# Nanobody mutations against an Actinomycetes DNA-binding protein

Target, a DNA-binding protein from Actinomycetes: MTEDRAAVPPSDLTPRIGKVATRELAHHGYTRYEDLTRATAKELLAIHGVGPTSIRILGEELAERGSGFREG

Starting nanobody binder, numbered sequentially along the chain: QVQLQESGGGLVQAGGSLRLSCAASEHNSRIKVVGWFRQAPGKEREFVAAIKRKDGITYYADSVKGRFTISRDNAKRTQYLQMSSLKPEDTAVYYCAAAFFVFDPDNEEFYSYWGQGTQVTVSS

Structure prediction before any mutation:
């Protein structure tokens, strides 16, 4: 058990990405889908605990909301 | 939801040509990449080709460079894989796929929509 779990802000991101990806994204300031539109897929994949499946799922969720990762 | 449907597969002699088509059931402006993958019996699925929607930049597996060409027809929501100089080792089920972002277009894990596949058989 670590302080990181106790200090992590609530996240609006889909639980389909799992607890690790959710926590690591929150630590980097990504807790809302709006936040994801300011990052490229490459930048998010560089976060420890965030892998291809998580990014695919988030890309799908963004597309459903009419948006997407930052292009770059 | 977007559904992808491949067509154009069949039996062809070595050295021959086929054109595969991939039609989307509806327009989705968030799709950024369309790709083709293939799976031969007893082998893992492998990347064939991809095309970026925005700028038309294409990507090919080394095994098909110079023989296959991927293209798009935006008006028809259709992508094509023109296959030439076919070899028996090109025998496989060919799948089209689509992704919502561009990153490593040869990695199938990033593709969200998949067709059901079309068989290509190249006889010697």
């Amino acid at each position: 058990m670590t302080e990181d779990r106790a200090a992590v802000p609530p996240s609006d991101l889909t639980p389909r990405i799992g607890k690790v990806a959710t926590r690591e994204l929150a630590h980097h300031g990504y807790t809302r889908y709006e936040d994801l539109t300011r990052a490229t897929a490459k930048e998010l994949l560089a976060i420890h605990g965030v892998g291809p499946t998580s990014i695919r799922i988030l890309g799908e969720e963004l597309a459903e909301r009419g948006s997407g990762f930052r292009e770059g | 939801q977007v559904q992808l449907q491949e067509s154009g597969g069949g039996l062809v002699q070595a050295g021959g040509s086929l054109r595969l088509s991939c039609a989307a059931s509806e327009h989705n402006s968030r799709i950024k990449v369309v790709g083709w993958f293939r799976q031969a019996p007893g082998k893992e699925r492998e990347f064939v080709a991809a095309i970026k929607r925005k700028d038309g930049i294409t990507y090919y597996a080394d095994s098909v460079k110079g023989r296959f060409t991927i293209s798009r027809d935006n008006a028809k929501r259709t992508q094509y894989l023109q296959m030439s100089s076919l070899k028996p080792e090109d025998t496989a089920v060919y799948y089209c796929a689509a992704a919502f972002f561009v990153f490593d277009p040869d990695n199938e894990e990033f593709y969200s929509y998949w067709g059901q596949g079309t068989q290509v058989t190249v006889s010697s």

All structures and binding effects here are computational predictions, with no experimental measurements behind them.

## Mutant 1

Q: What does F103L, in the binder's CDR3, do to the starting sequence?

A: Predicted binding is improved. Phe103 lies against the target's helical Lys42 and Leu45, whereas Leu103 meets Ala41 and Lys42. The binder's Phe110 also loses touch with Leu45. A smaller hydrophobic side chain may simply fit this helix better. F103L is carried forward in the parent sequence, the best design so far.

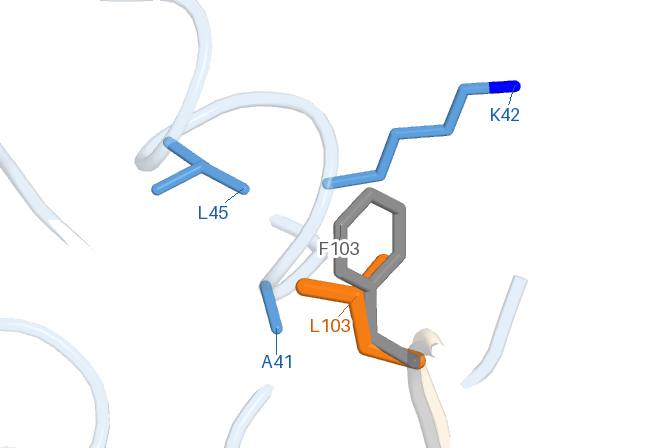
F103L beside target Ala41, Lys42 and Leu45, with the old side chain gray, the new one orange and target residues blue. These views use one predicted model apiece and draw its polar contacts as dashes; the description keeps to bonds found in a majority of the models.

## Mutant 2

Q: How does S112F, also in CDR3, compare with the parent sequence?

A: It is predicted to bind far worse. Ser112 rests against the target's Glu60 and hydrogen-bonds to it. With phenylalanine, the model cannot place the binder reliably. The ring has no hydroxyl to offer the carboxylate and is probably too bulky.

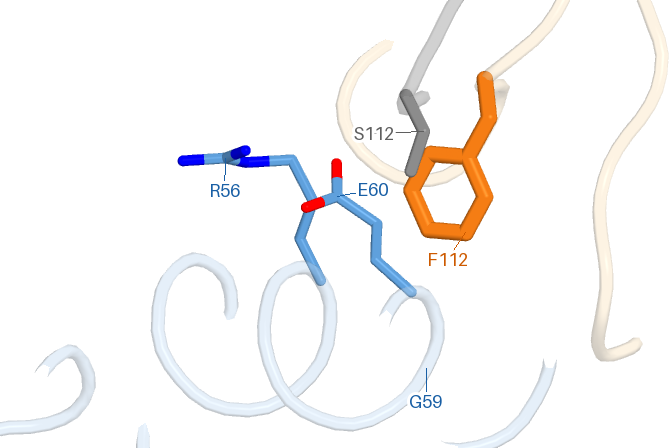
S112F with target Arg56, Gly59 and Glu60.

## Mutant 3

Q: What happens with F100R in CDR3?

A: The calculation strongly disfavors it. Phe100 covers Gly59, Glu60 and Ala63 on a target helix. Arg100 forms salt bridges with Glu60 and Glu64, but leaves Gly59 and Ala63. Elsewhere, binder Arg30, Phe101 and Ser112 lose close packing with target Gly66, Ala41 and Glu60, respectively. The new charge pairs seem to come at the expense of the wider fit.

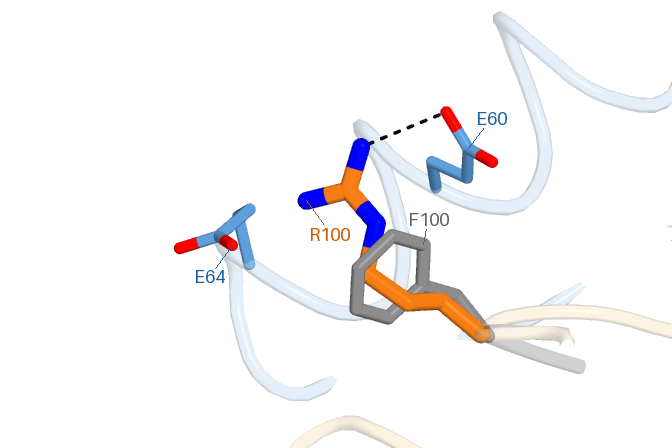
F100R with target Glu60 and Glu64, the old binder laid onto the new pose.

## Mutant 4

Q: What is the effect of S112A?

A: Predicted binding is reduced. Ala112 still touches the target's Glu60, but cannot make serine's hydrogen bond. Because alanine removes only the hydroxyl, that bond is the likely source of serine's advantage.

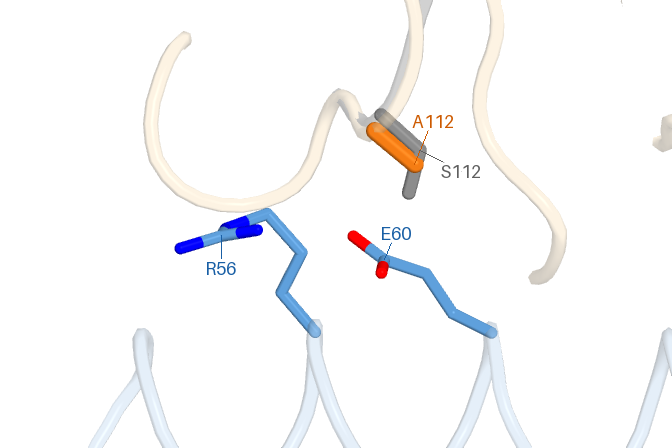
S112A with target Arg56 and Glu60.

## Mutant 5

Q: How does the binder fare with S112L?

A: By the model, it is much less likely to bind. Serine's hydrogen bond to the target's Glu60 is no longer possible, and no dependable bound arrangement emerges. Leucine does worse than alanine, which suggests that extra bulk adds to the cost of losing the hydroxyl.

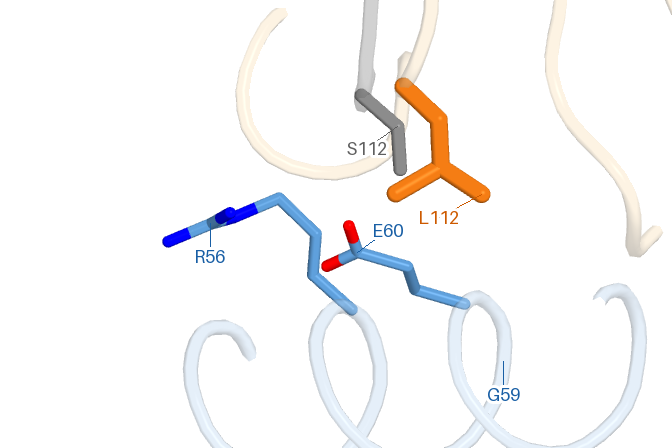
S112L with target Arg56, Gly59 and Glu60.

## Mutant 6

Q: What does R53K do in the binder's CDR2?

A: Predicted binding is essentially unchanged. Neither arginine nor lysine keeps a lasting contact with the target here, and the swap preserves the positive charge. The parent sequence retains Arg53.

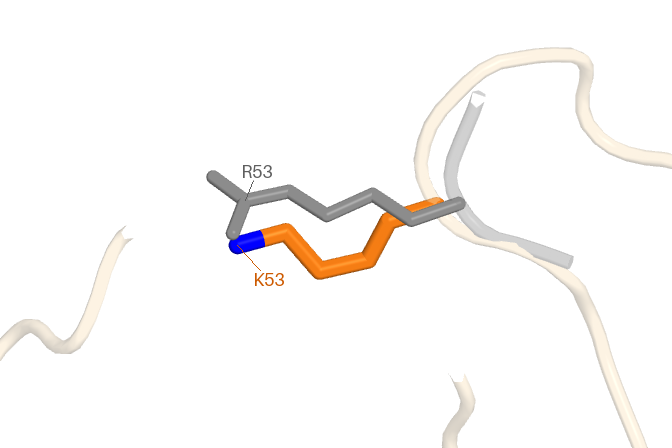
R53K, with no target residue near enough to be drawn.

## Mutant 7

Q: What follows from L103W in CDR3?

A: It is predicted to diminish binding sharply. Leu103 meets the target's Ala41 and Lys42, while Trp103 lies on Lys42 and Leu45, and the binder's Phe110 regains Leu45. This restores the pattern seen with Phe103. Leucine outperforms both aromatic residues, so a compact fit near Ala41 appears more valuable than reaching Leu45.

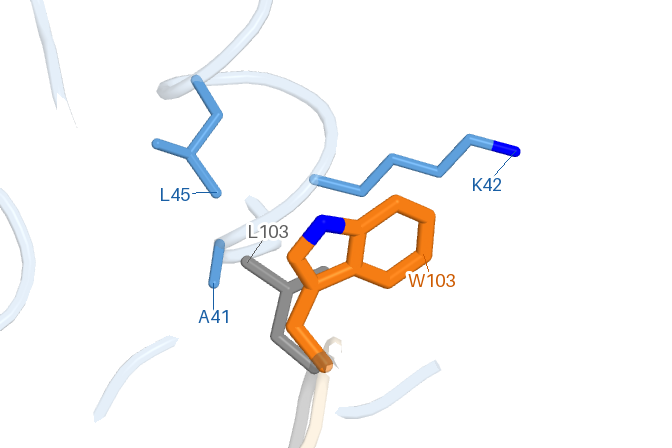
L103W with target Ala41, Lys42 and Leu45.

## Mutant 8

Q: How does the calculation treat Y111K in CDR3?

A: This mutation is heavily disfavored. Tyr111 only grazes the target's Arg56, yet with lysine the structure of the complex becomes uncertain. So slight a contact does not explain the loss. The ring may support the CDR3 loop, or a positive charge near Arg56 may be repelled.

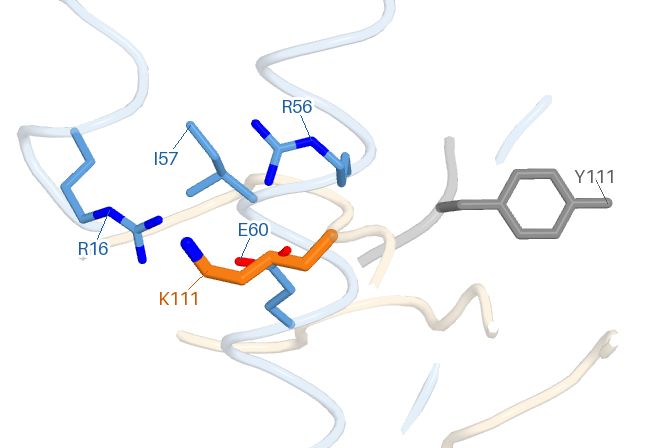
Y111K laid onto the earlier design's pose, with target Arg16, Arg56, Ile57 and Glu60.

## Mutant 9

Q: What comes of R30N in the binder's CDR1?

A: The mutant is predicted to bind about as well as the parent sequence. Arg30 touches the target's Ala63 and the loop residue Gly66, hydrogen-bonding to the Gly66 backbone. The shorter Asn30 stays against Ala63 and bonds to that residue's backbone instead. One backbone bond apparently substitutes for the other. Arg30 stays.

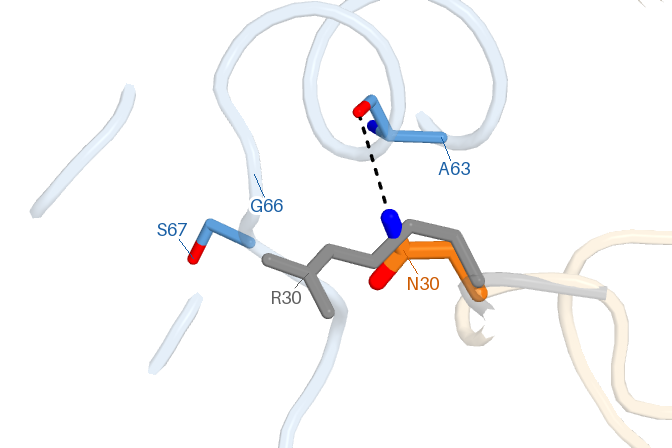
R30N with target Ala63, Gly66 and Ser67.

## Mutant 10

Q: What is the result of F100L?

A: Predicted binding hardly moves. Leu100 keeps phenylalanine's contacts with the target's Glu60 and Ala63, but gives up Gly59. An aromatic ring thus seems dispensable here, although leucine brings no gain and is not adopted.

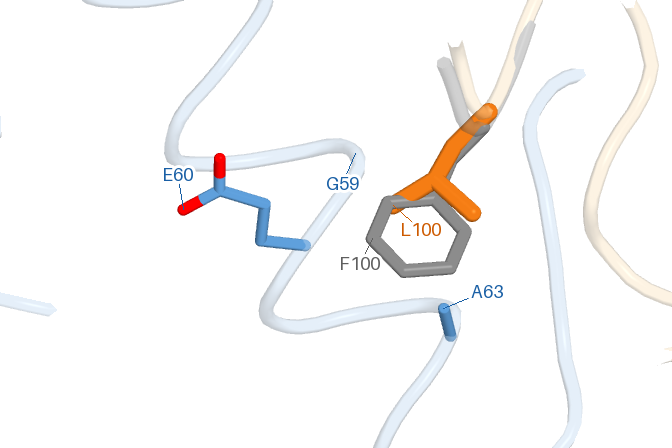
F100L with target Gly59, Glu60 and Ala63.

## Mutant 11

Q: How does Y111F compare with the parent sequence?

A: The calculation has no real preference. Phe111 brushes the target's Arg56 as lightly as tyrosine does. Taken with Y111K, this suggests that the hydroxyl matters little, while the ring or the absence of charge matters more. Tyr111 is retained.

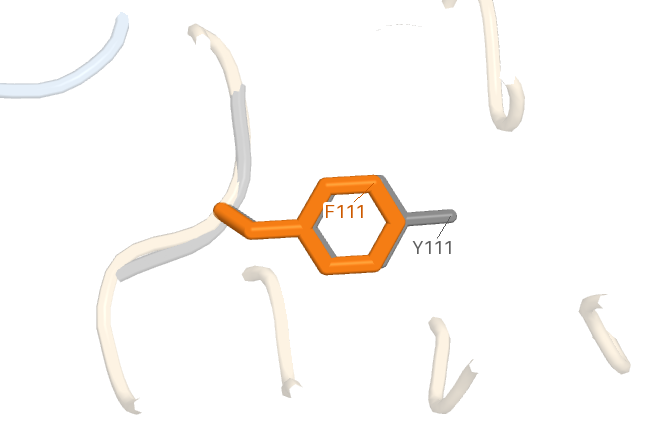
Y111F, with no target residue within drawing range.

## Mutant 12

Q: What does E109Q do in CDR3?

A: It leaves predicted binding about the same. Glu109 and Gln109 both sit against the target's Pro52 and make a backbone hydrogen bond to Arg56. Neither interaction needs a negative side chain, which probably explains the tolerance. The parent sequence keeps Glu109.

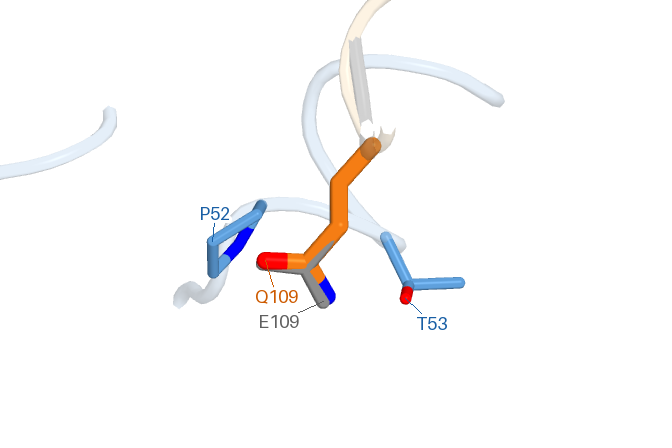
E109Q with target Pro52 and Thr53.

## Mutant 13

Q: How does the binder respond to F101S in CDR3?

A: It is less likely to bind, by the model. Phe101 nestles among the target's Ala41, Ile55, Arg56 and Phe69, a largely hydrophobic patch. Ser101 only skims Ala41 and Ile55. The binder's Phe110 picks up Ile55, and its Arg30 gains contact with target Ser67, including a backbone hydrogen bond. These additions apparently cannot make up for the missing ring.

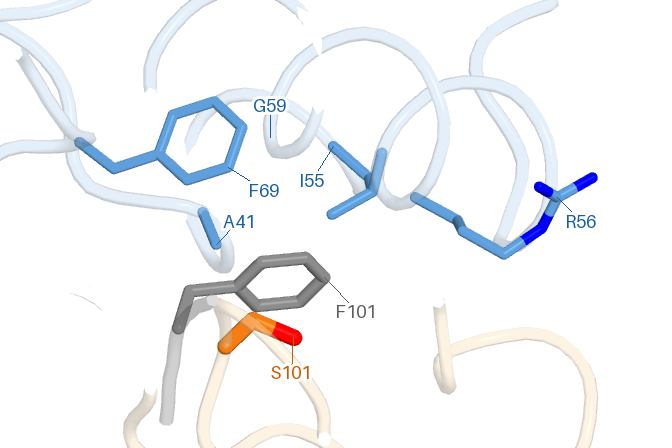
F101S with target Ala41, Ile55, Arg56, Gly59 and Phe69.

## Mutant 14

Q: What is the outcome of F110S in CDR3?

A: Predicted binding is greatly reduced. Phe110 lies against the target's Pro52, a natural partner for an aromatic ring. With serine, the model finds no trustworthy placement for the binder. The ring may both cover the proline and help shape CDR3.

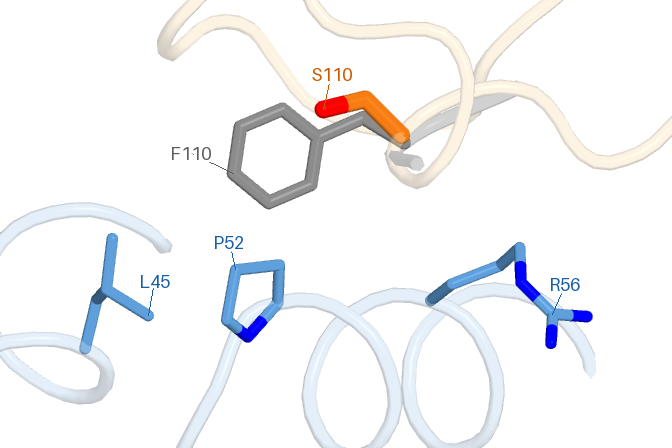
F110S with target Leu45, Pro52 and Arg56.

## Mutant 15

Q: What happens with S112Y?

A: The mutant is predicted to bind much worse. Ser112 hydrogen-bonds to the target's Glu60, whereas tyrosine leaves the binding geometry unresolved. Tyrosine does have a hydroxyl, but at the far end of a large ring. The site seems to need that group on a short side chain.

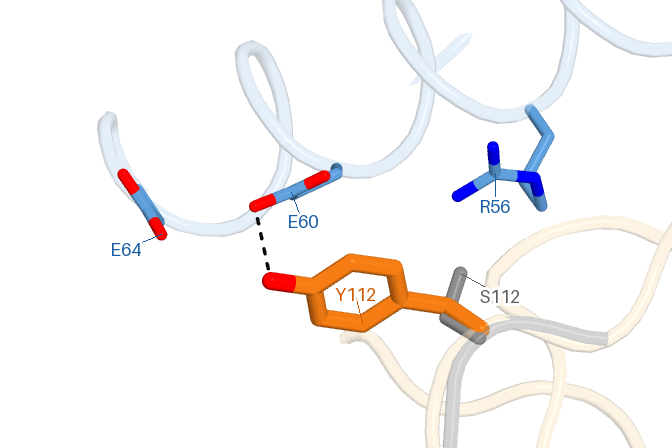
S112Y with target Arg56, Glu60 and Glu64.

## Mutant 16

Q: What does K32L do in CDR1?

A: Predicted binding is roughly unchanged. Lys32 forms a salt bridge with the target's loop residue Glu71 in the starting design, but has only a faint contact in the parent sequence. Leu32 rests against Glu71, and binder Arg30 gains target Ser67. The charge pair therefore looks optional. Lys32 remains.

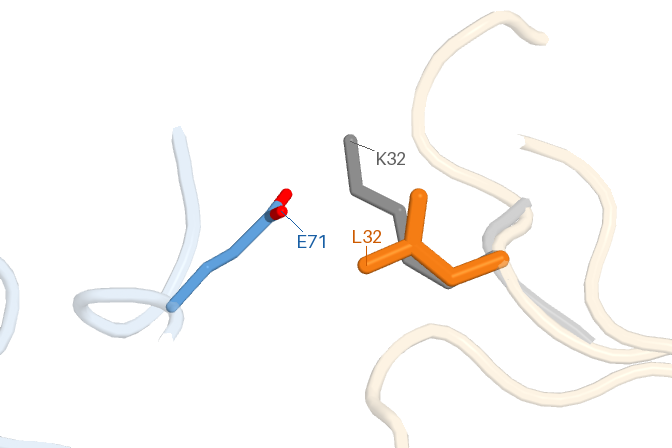
K32L with target Glu71.

## Mutant 17

Q: What is the effect of F100N?

A: It is predicted to boost binding. Phe100 spans the target's Gly59, Glu60 and Ala63, while Asn100 sits against Gly59 alone. The contacts do not explain the gain. A compact, neutral, polar side chain may suit the edge of this acidic surface better than a hydrophobic one, without the shifts that arginine causes. F100N is carried forward.

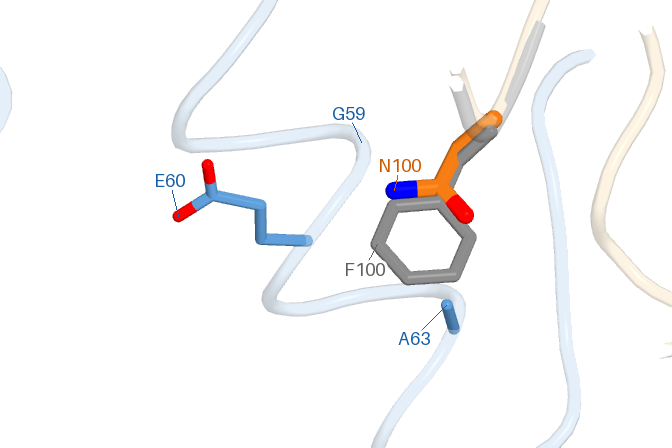
F100N with target Gly59, Glu60 and Ala63.

## The best design

With F103L and F100N together, the nanobody is predicted to bind far better than the starting sequence, and its interface is modelled with confidence.

Final sequence: QVQLQESGGGLVQAGGSLRLSCAASEHNSRIKVVGWFRQAPGKEREFVAAIKRKDGITYYADSVKGRFTISRDNAKRTQYLQMSSLKPEDTAVYYCAAANFVLDPDNEEFYSYWGQGTQVTVSS

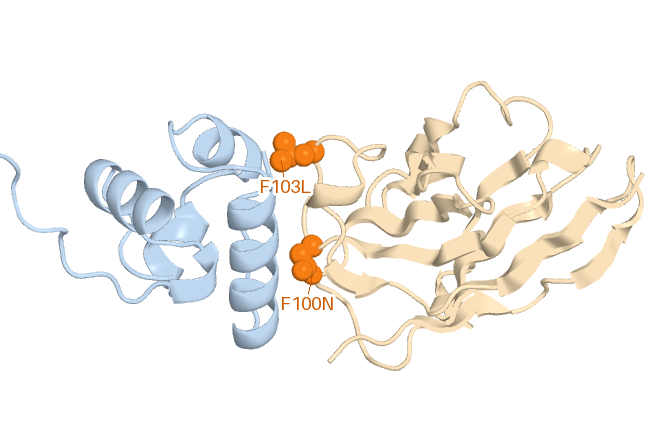
The whole final complex, with the target pale blue, the binder pale orange and the side chains that differ from the start as orange spheres.

## What this target wants

The predictions favor an interface carried by CDR3 against the target's helices. Binder Phe101 supplies a large hydrophobic group for target Ala41, Ile55, Arg56 and Phe69, and binder Phe110 covers target Pro52. Serine is disfavored at both positions, especially 110. Position 112 calls for a small hydrogen-bond donor facing target Glu60: serine is favored over alanine, and by a wide margin over leucine, phenylalanine and tyrosine. At 111, either tyrosine or phenylalanine serves, but lysine is strongly disfavored.

The predicted gains come from smaller side chains. Leucine is favored at binder position 103, beside target Ala41 and Lys42, where tryptophan is best avoided. Asparagine is favored at 100, beside target Gly59, where arginine fares poorly despite its salt bridges.

Other binder positions look more forgiving. The calculation accepts arginine or asparagine at 30, lysine or leucine at 32, arginine or lysine at 53, and glutamate or glutamine at 109. Across these mutants, the predictions reward a side chain's fit to its site more than added bulk or charge pairing.